# Designing a nanobody against a triphosphate tunnel metalloenzyme

Target, triphosphate tunnel metalloenzyme: MGKEIERRFKLDGIPEGVDTVRFKLINQQFIVTGFEEVRVRKTVSGAIIKYNLTIKRGKGLERKETEVPITEQTYNRLVELSQHEPLEKVRYEVELENGKIAEIDRFFHDTSLVVVEVEFKTVEEAEQFKPPIWFGEEITRKSQYNSVDLWKSINGQGDQNNDIN

Starting nanobody, numbered sequentially along its chain: QVQLVESGGGLVQAGGSLRLSCAASGSISRIYLMGWYRQAPGKQRDFLAVINEGGRTIYADSVKGRFTISRDNAKNTAYLQMNSLKVEDTAVYYCAAFIDDPGANDYWGQGTQVTVSS

A model of the two together, with the target as the first chain:
Amino acid sequence: MGKEIERRFKLDGIPEGVDTVRFKLINQQFIVTGFEEVRVRKTVSGAIIKYNLTIKRGKGLERKETEVPITEQTYNRLVELSQHEPLEKVRYEVELENGKIAEIDRFFHDTSLVVVEVEFKTVEEAEQFKPPIWFGEEITRKSQYNSVDLWKSINGQGDQNNDIN
Amino acid sequence: QVQLVESGGGLVQAGGSLRLSCAASGSISRIYLMGWYRQAPGKQRDFLAVINEGGRTIYADSVKGRFTISRDNAKNTAYLQMNSLKVEDTAVYYCAAFIDDPGANDYWGQGTQVTVSS
Repeated sequence: MGKEIERRFKLDGIPEGVDTVRFKLINQQFIVTGFEEVRVRKTVSGAIIKYNLTIKRGKGLERKETEVPITEQTYNRLVELSQHEPLEKVRYEVELENGKIAEIDRFFHDTSLVVVEVEFKTVEEAEQFKPPIWFGEEITRKSQYNSVDLWKSINGQGDQNNDIN
Repeated sequence: QVQLVESGGGLVQAGGSLRLSCAASGSISRIYLMGWYRQAPGKQRDFLAVINEGGRTIYADSVKGRFTISRDNAKNTAYLQMNSLKVEDTAVYYCAAFIDDPGANDYWGQGTQVTVSS
């Protein structure tokens, strides 16, 4: 199990100059949402389609993560278990002045929300990062903006079965 | 192989409306996403709107509330209804489609000119 160290911010929209022609179409479904988060993801990028299973633990800046490739058949079978609407988004990539890649996400189910994420190798590097002025409110530690909680807000907010066994 | 053909462009007065169509043809298995972009002279191509298979949409802030994207999955066709047009909407408008086609990238149409006069 590896580590994911990531800071996240809101944006008011896609900054000017960002290449919006090149993007990834990402479809996510959650299988387990309790103590550990189990997610399957389909990513369409040009001619390449990838399917991954990810297990995450923890909150905030640093999370424990295991990610493995899976087949399309495995992805489809796991999605069938959920019977819920997936979290679907468009992801853009922007190179920052410091050379790091920022990932900017727009969501089909909440068009008012734009999120930027930057990944780091160490907690120290993350803490020393100075966000560009066009980054908005930092949401790294605000759980309502985690992918699993966005997915829950779409699928389970009016439903009393929020715990998936 | 897939081709996208835009239609419906032309000259319109400010405040007016125009509807663009984009028909995809060829060996089409599945279109994940259809979208509209535009390019004014000397500028980069800008995103306007996309629509997924389920009919959910994302719009650029500059056109939100004025433009509506829709799609007819049976006809493999996307539409862009453009209302309350402004002179700054003058551009070549491009259709794009993201298709389930091994070895192929996204597909683009040839573009259709929209000119908004004051």

All structures and binding outcomes here were predicted by computation, and none was measured.

## CDR3 and CDR1 around the target's Ile49

In step 1, the binder's CDR3 received Asn105Ile, and predicted affinity fell. Asn105 had formed a hydrogen bond to the backbone of target Ala47. Isoleucine instead lay against target Val44 and the stretch from Gly46 to Ile49. The wider contact apparently did not repay the loss of a polar partner for the backbone, and the starting design remained the baseline.

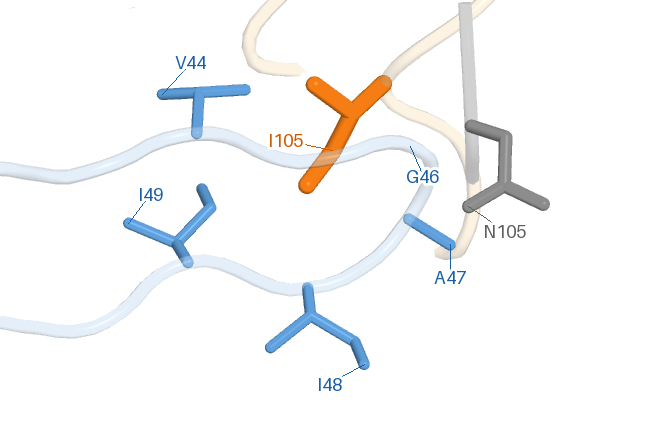
Asn105Ile beside target Val44 and Gly46 to Ile49, with the old side chain in gray, the new one in orange and target residues in blue. Throughout, dashed lines are the polar contacts of just the one model drawn; the text goes by what most predictions agree on, which may be fewer bonds.

Step 2 combined Tyr59Gly in CDR2 with Asn105Tyr, leaving predicted affinity about level. Gly59 preserved the hydrogen bond to target Arg106, which used the binder's backbone and so needed no particular side chain. Tyr105 exchanged the bond to target Ala47 for contact with Val44 and Gly46. The swaps may each have been neutral or may have offset one another, and neither was kept.

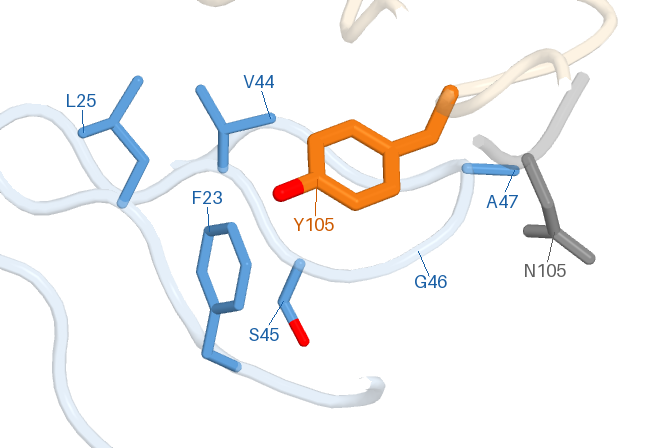
Asn105Tyr with target Phe23, Leu25 and Val44 to Ala47.

With Arg30Tyr in CDR1 and Asp100Glu in CDR3, step 3 lowered predicted affinity. Tyr30 removed a positive charge from the vicinity of target Lys42 but found no lasting partner. Asp100 had only grazed target Ile49, whereas the longer Glu100 approached another acid, target Glu72. Binder Tyr32 also lost its hydrogen bond and packing with Lys42. Either the new repulsion or this loss could explain the decline, and the pair was dropped.

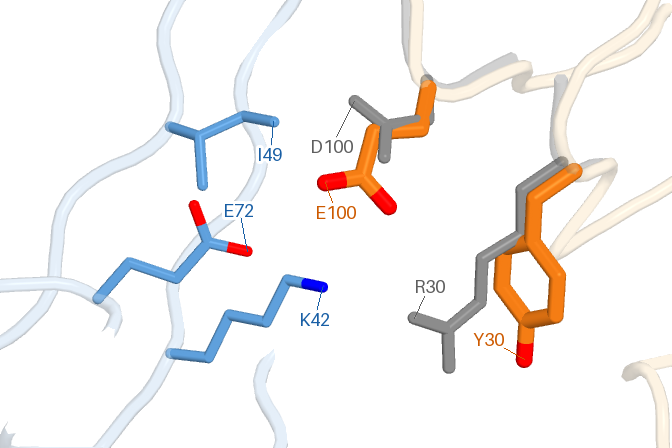
Asp100Glu and Arg30Tyr with target Lys42, Ile49 and Glu72.

## The Phe108 patch and its charged rim

Step 4 introduced Asn52Arg and Tyr59Trp into CDR2, and predicted affinity fell sharply. Asn52 had hydrogen-bonded to target Glu88 while resting against Phe108, and the backbone of binder Tyr59 had bonded to target Arg106. The variant could not be placed reliably on the target, so its contacts were unknown. Arginine may have been too long for the space asparagine filled, although the bulky tryptophan could also have been responsible. The baseline stood.

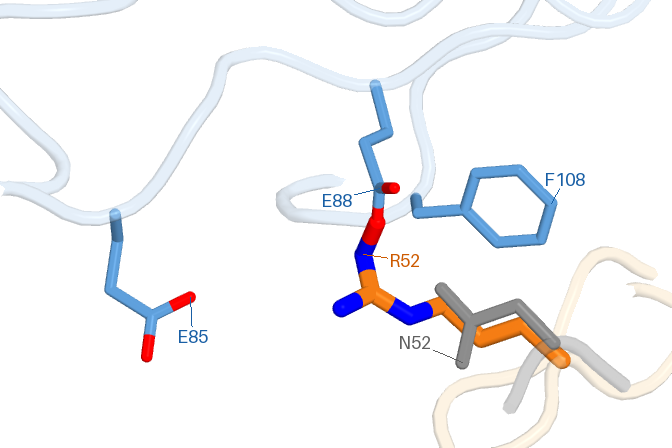
Asn52Arg with target Glu85, Glu88 and Phe108.

Leu33Ser in CDR1 and Tyr59Leu, made together in step 5, also brought a steep fall in predicted affinity. Leu33 had nestled against target Phe23, Leu25 and Phe108, a hydrophobic cluster that a small, polar serine would cover poorly. This was a plausible cause, but the modelled complex was too uncertain to confirm it or to show whether Leu59 kept the backbone bond. Both swaps were discarded.

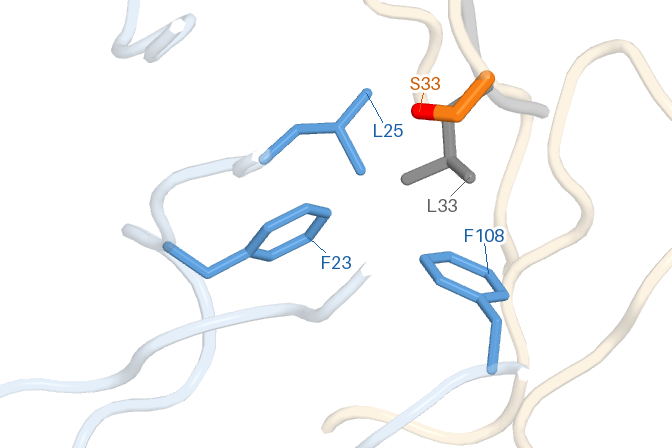
Leu33Ser with target Phe23, Leu25 and Phe108.

Step 6 paired Tyr32Glu in CDR1 with Arg56Gln in CDR2, and predicted affinity went down. Tyr32 had hydrogen-bonded to target Lys42 and lain against Lys42, Val44 and Ile49. Glu32 traded these contacts for a salt bridge to the lysine. Gln56 stayed against target Phe108 but, being uncharged, lost arginine's salt bridge to Glu85. Elsewhere, binder Asp100 gained a salt bridge to target Lys42, and binder Asn105 a hydrogen bond to the backbone of target Ile48. The losses seemingly outweighed the gains, though this step could not divide the cost between the swaps. The pair was set aside.

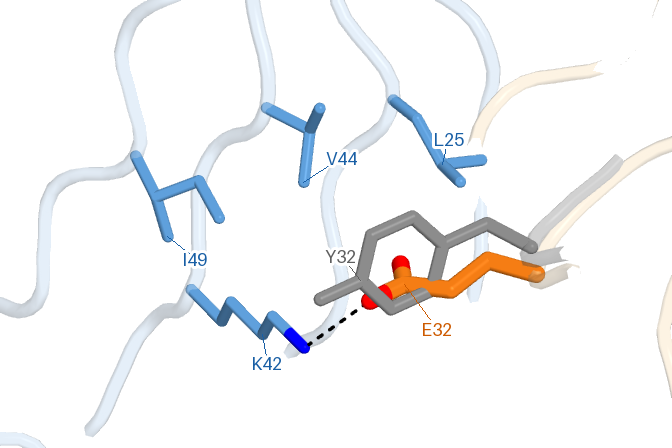
Tyr32Glu with target Leu25, Lys42, Val44 and Ile49.

In step 7, the CDR2 swaps Thr57Ser and Tyr59Asp raised predicted affinity. The contacts did not explain why. Ser57, like threonine, only brushed target Phe108 and Thr111, and Asp59 made the same backbone hydrogen bond to target Arg106. An acid near that arginine might have been electrostatically favorable, but no salt bridge appeared. Both swaps entered the baseline.

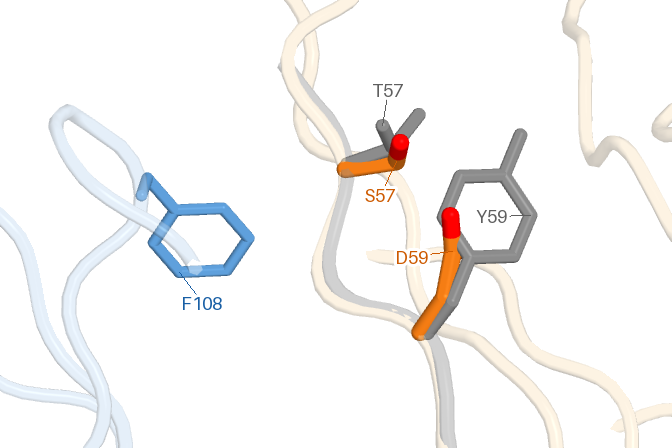
Thr57Ser and Tyr59Asp with target Phe108.

## Around the target's Glu85, Ala47 and Lys42

Step 8 made Gly54Arg in CDR2 and Asn105Gly in CDR3, and predicted affinity rose. Gly54 had lacked a regular partner, whereas arginine reached Glu85 and Pro86 in a target loop, bringing positive charge to an acidic area. In the baseline, Asn105 had touched target Gly46 and Ala47 and bonded to the Gly46 backbone. Gly105 made only faint contact there, but binder Pro102 now met target Ile49, and binder Gly103 formed a main-chain hydrogen bond with the backbone of target Ala47. Glycine may have allowed CDR3 to settle differently. The swaps were carried forward together, their separate contributions unresolved.

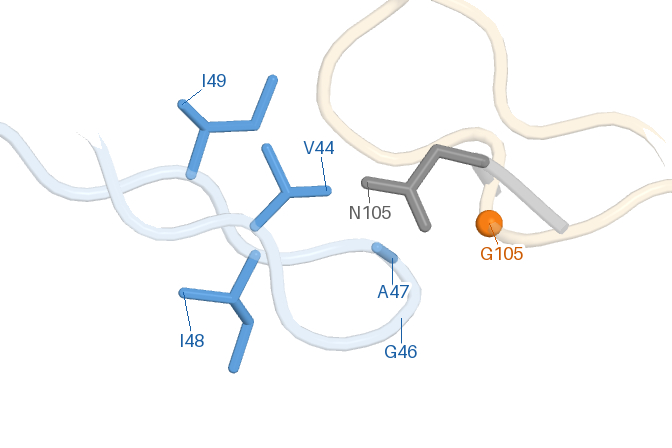
Asn105Gly with target Val44 and Gly46 to Ile49.

Tyr32Glu returned alone in step 9, and predicted affinity increased. Glu32 retained contact with target Leu25, gave up Val44, and replaced the hydrogen bond to Lys42 with a salt bridge. That charge pair apparently outweighed the nearness of the target's acidic Glu88, and the swap joined the baseline. The result pointed to Arg56Gln as the liability in step 6, with the caution that the baseline had changed in between.

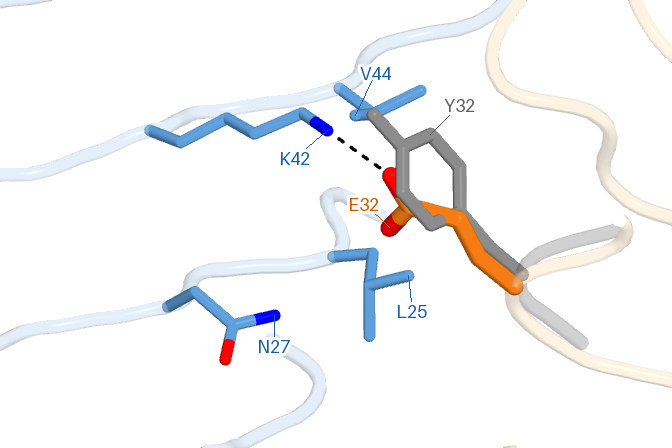
Tyr32Glu with target Leu25, Asn27, Lys42 and Val44.

Step 10 was the reversion Arg54Gly, under which predicted affinity dropped. Arg54 had leaned against target Glu85, and glycine offered nothing in its place. Because this swap came alone, it showed that the arginine itself contributed to predicted binding, probably through its reach and complementary charge. Arg54 stayed.

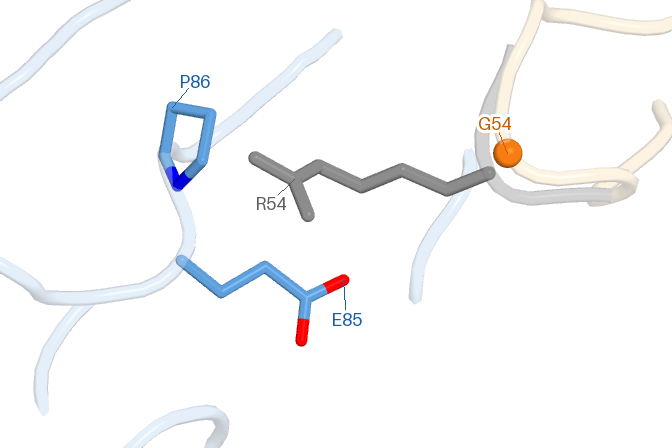
Arg54Gly with target Glu85 and Pro86.

After Asn52Ile and Arg54Lys in step 11, predicted affinity plunged, and no dependable binding geometry emerged. Isoleucine could not supply the side-chain hydrogen bond from Asn52 to target Glu88, whereas lysine at least conserved the charge that Arg54 had placed near target Glu85. Both replacements of Asn52 had now accompanied large losses, suggesting a need for a compact polar residue, although neither was tested alone. The baseline was retained.

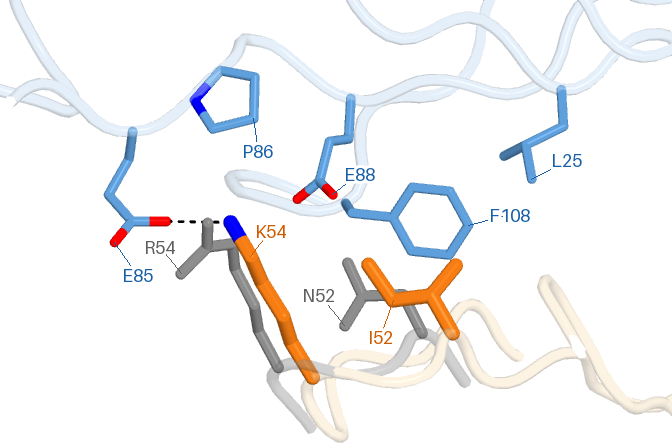
Asn52Ile and Arg54Lys with target Leu25, Glu85, Pro86, Glu88 and Phe108.

## CDR3 and the target's Glu72

Step 12 tested Asp100Glu by itself, and predicted affinity declined. Both acids formed a salt bridge with target Lys42 and sat near Glu72, so the difference appeared to lie elsewhere. Binder Glu32 lost contact with target Leu25, while binder Pro102 and Gly103 lost their hold on target Ile49 and Ala47. One extra methylene group seemed enough to disturb the neighboring contacts, and the baseline kept aspartate.

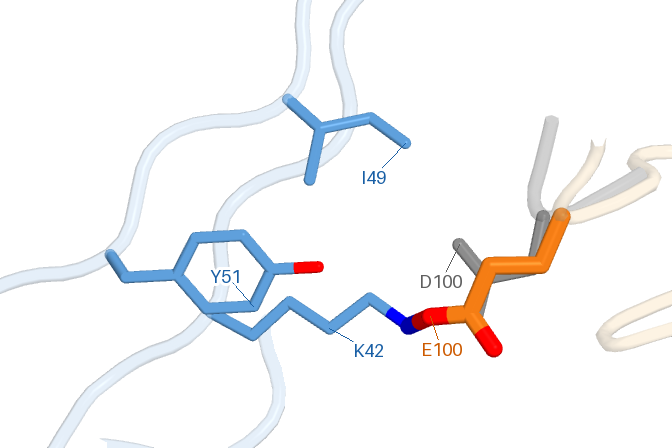
Asp100Glu with target Lys42, Ile49 and Tyr51.

The adjacent swap Ile99Thr, in step 13, produced a rise in predicted affinity. Ile99 had made no consistent contact, and threonine merely skimmed target Val44, Gly46 and Ile49. The clearer change was in CDR1, where Arg30 gained a salt bridge to Glu72 on a target helix. The smaller, more polar residue may therefore have acted indirectly, by altering how the binder's loops sat together. Thr99 was adopted.

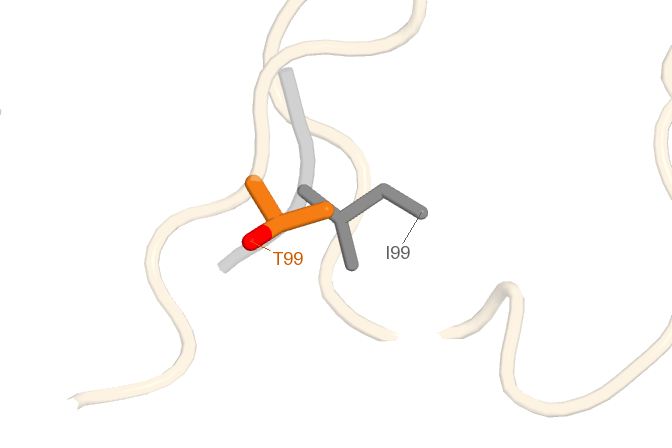
Ile99Thr, with no target residue near enough to be drawn.

## The surfaces around the target's Phe23 and Phe108

Step 14 combined Ile58Val in CDR2 with Thr99Val, and predicted affinity fell steeply. Ile58 had contacted target Val90, Arg106, Phe107 and Phe108, but the shorter valine reached only Arg106 and Phe108. Val99 lost threonine's light contacts, and binder Arg30 left target Glu72 to lie near the similarly charged Lys42. Although binder Asn52 gained packing against target Glu88, the framework residues Tyr37 and Phe47 lost their hydrogen bonds with target Thr20. Two modest swaps thus seemed to shift much of the interface. Neither could be blamed alone, and neither was kept.

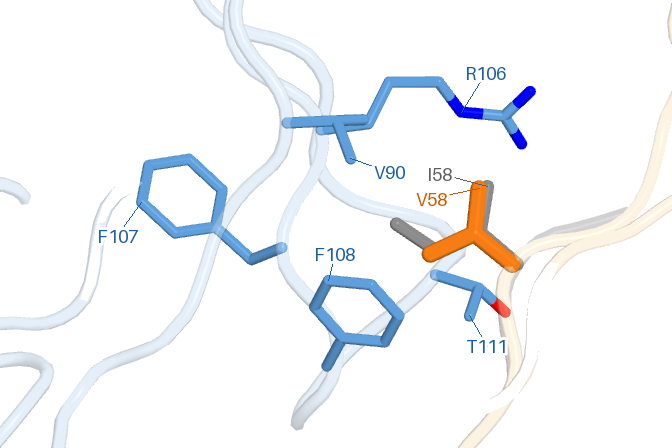
Ile58Val with target Val90, Arg106, Phe107, Phe108 and Thr111.

In step 15, Arg30Tyr and the CDR3 swap Phe98Ser sent predicted affinity far below the baseline. They removed the charge that had paired with target Glu72 and the aromatic ring that had rested on target Phe23. Either loss could have mattered, but the variant's position on the target was too uncertain to interpret. Arg30 and Phe98 remained.

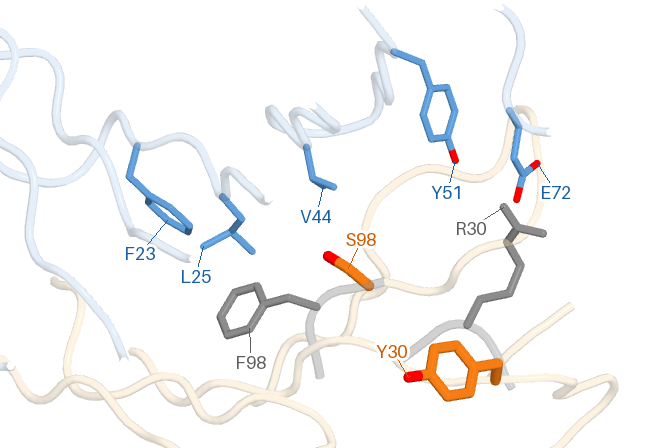
Phe98Ser and Arg30Tyr with target Phe23, Leu25, Val44, Tyr51 and Glu72.

Step 16 made Ser57Val in CDR2, and predicted affinity fell. Valine touched target Phe108 and Thr111 as lightly as serine had, so local contacts gave no explanation. The salt bridge from binder Arg30 to target Glu72 disappeared, perhaps because the larger, nonpolar side chain altered the binder's seating. Ser57 was retained.

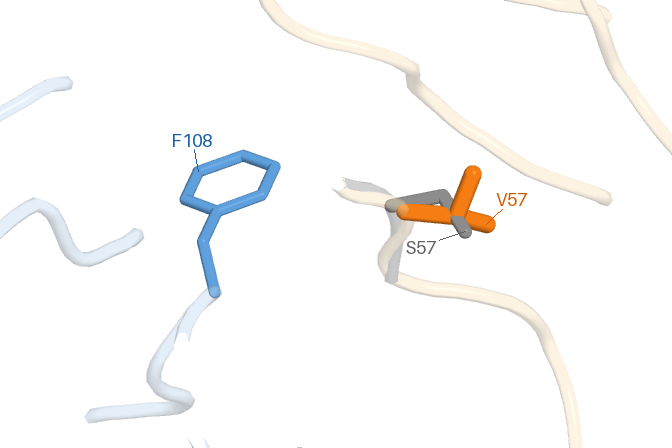
Ser57Val with target Phe108.

## The whole interface

The best design was the baseline set in step 13, which carried Tyr32Glu, Gly54Arg, Thr57Ser, Tyr59Asp, Ile99Thr and Asn105Gly. Its predicted affinity was far above that of the starting nanobody, and its interface was modelled with confidence.

Final nanobody: QVQLVESGGGLVQAGGSLRLSCAASGSISRIELMGWYRQAPGKQRDFLAVINERGRSIDADSVKGRFTISRDNAKNTAYLQMNSLKVEDTAVYYCAAFTDDPGAGDYWGQGTQVTVSS

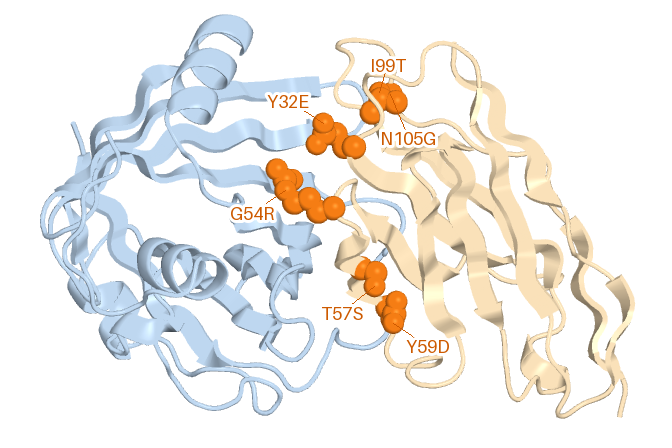
The final complex, with the target in pale blue, the binder in pale orange and the side chains that differ from the start as orange spheres.

The predictions favored a well-filled hydrophobic center, with binder Leu33, Val50, Ile58 and Phe98 covering target Phe23, Leu25, Val90 and Phe108. Beside it, the compact, polar Asn52 bonded to target Glu88. The framework residues Tyr37, Arg45, Phe47 and Trp108 held target Thr20 and Val21, but were never varied.

Around that center, the predictions favored complementary charges: binder Glu32 and Asp100 for target Lys42, Arg54 and Arg56 for target Glu85, and Arg30 for target Glu72. In CDR3 they preferred threonine at 99, while glycine at 105 accompanied the approach of Pro102 and Gly103 to target Ile49 and Ala47. Binder Ser57 and Asp59 were favored as a pair, with position 59 bonding through its backbone.

Single swaps argued against glycine at binder position 54, valine at 57, glutamate at 100 and isoleucine at 105. Paired swaps argued, less directly, against replacing Asn52, removing the charge of Arg30 or Arg56, or shrinking Leu33, Ile58 or Phe98.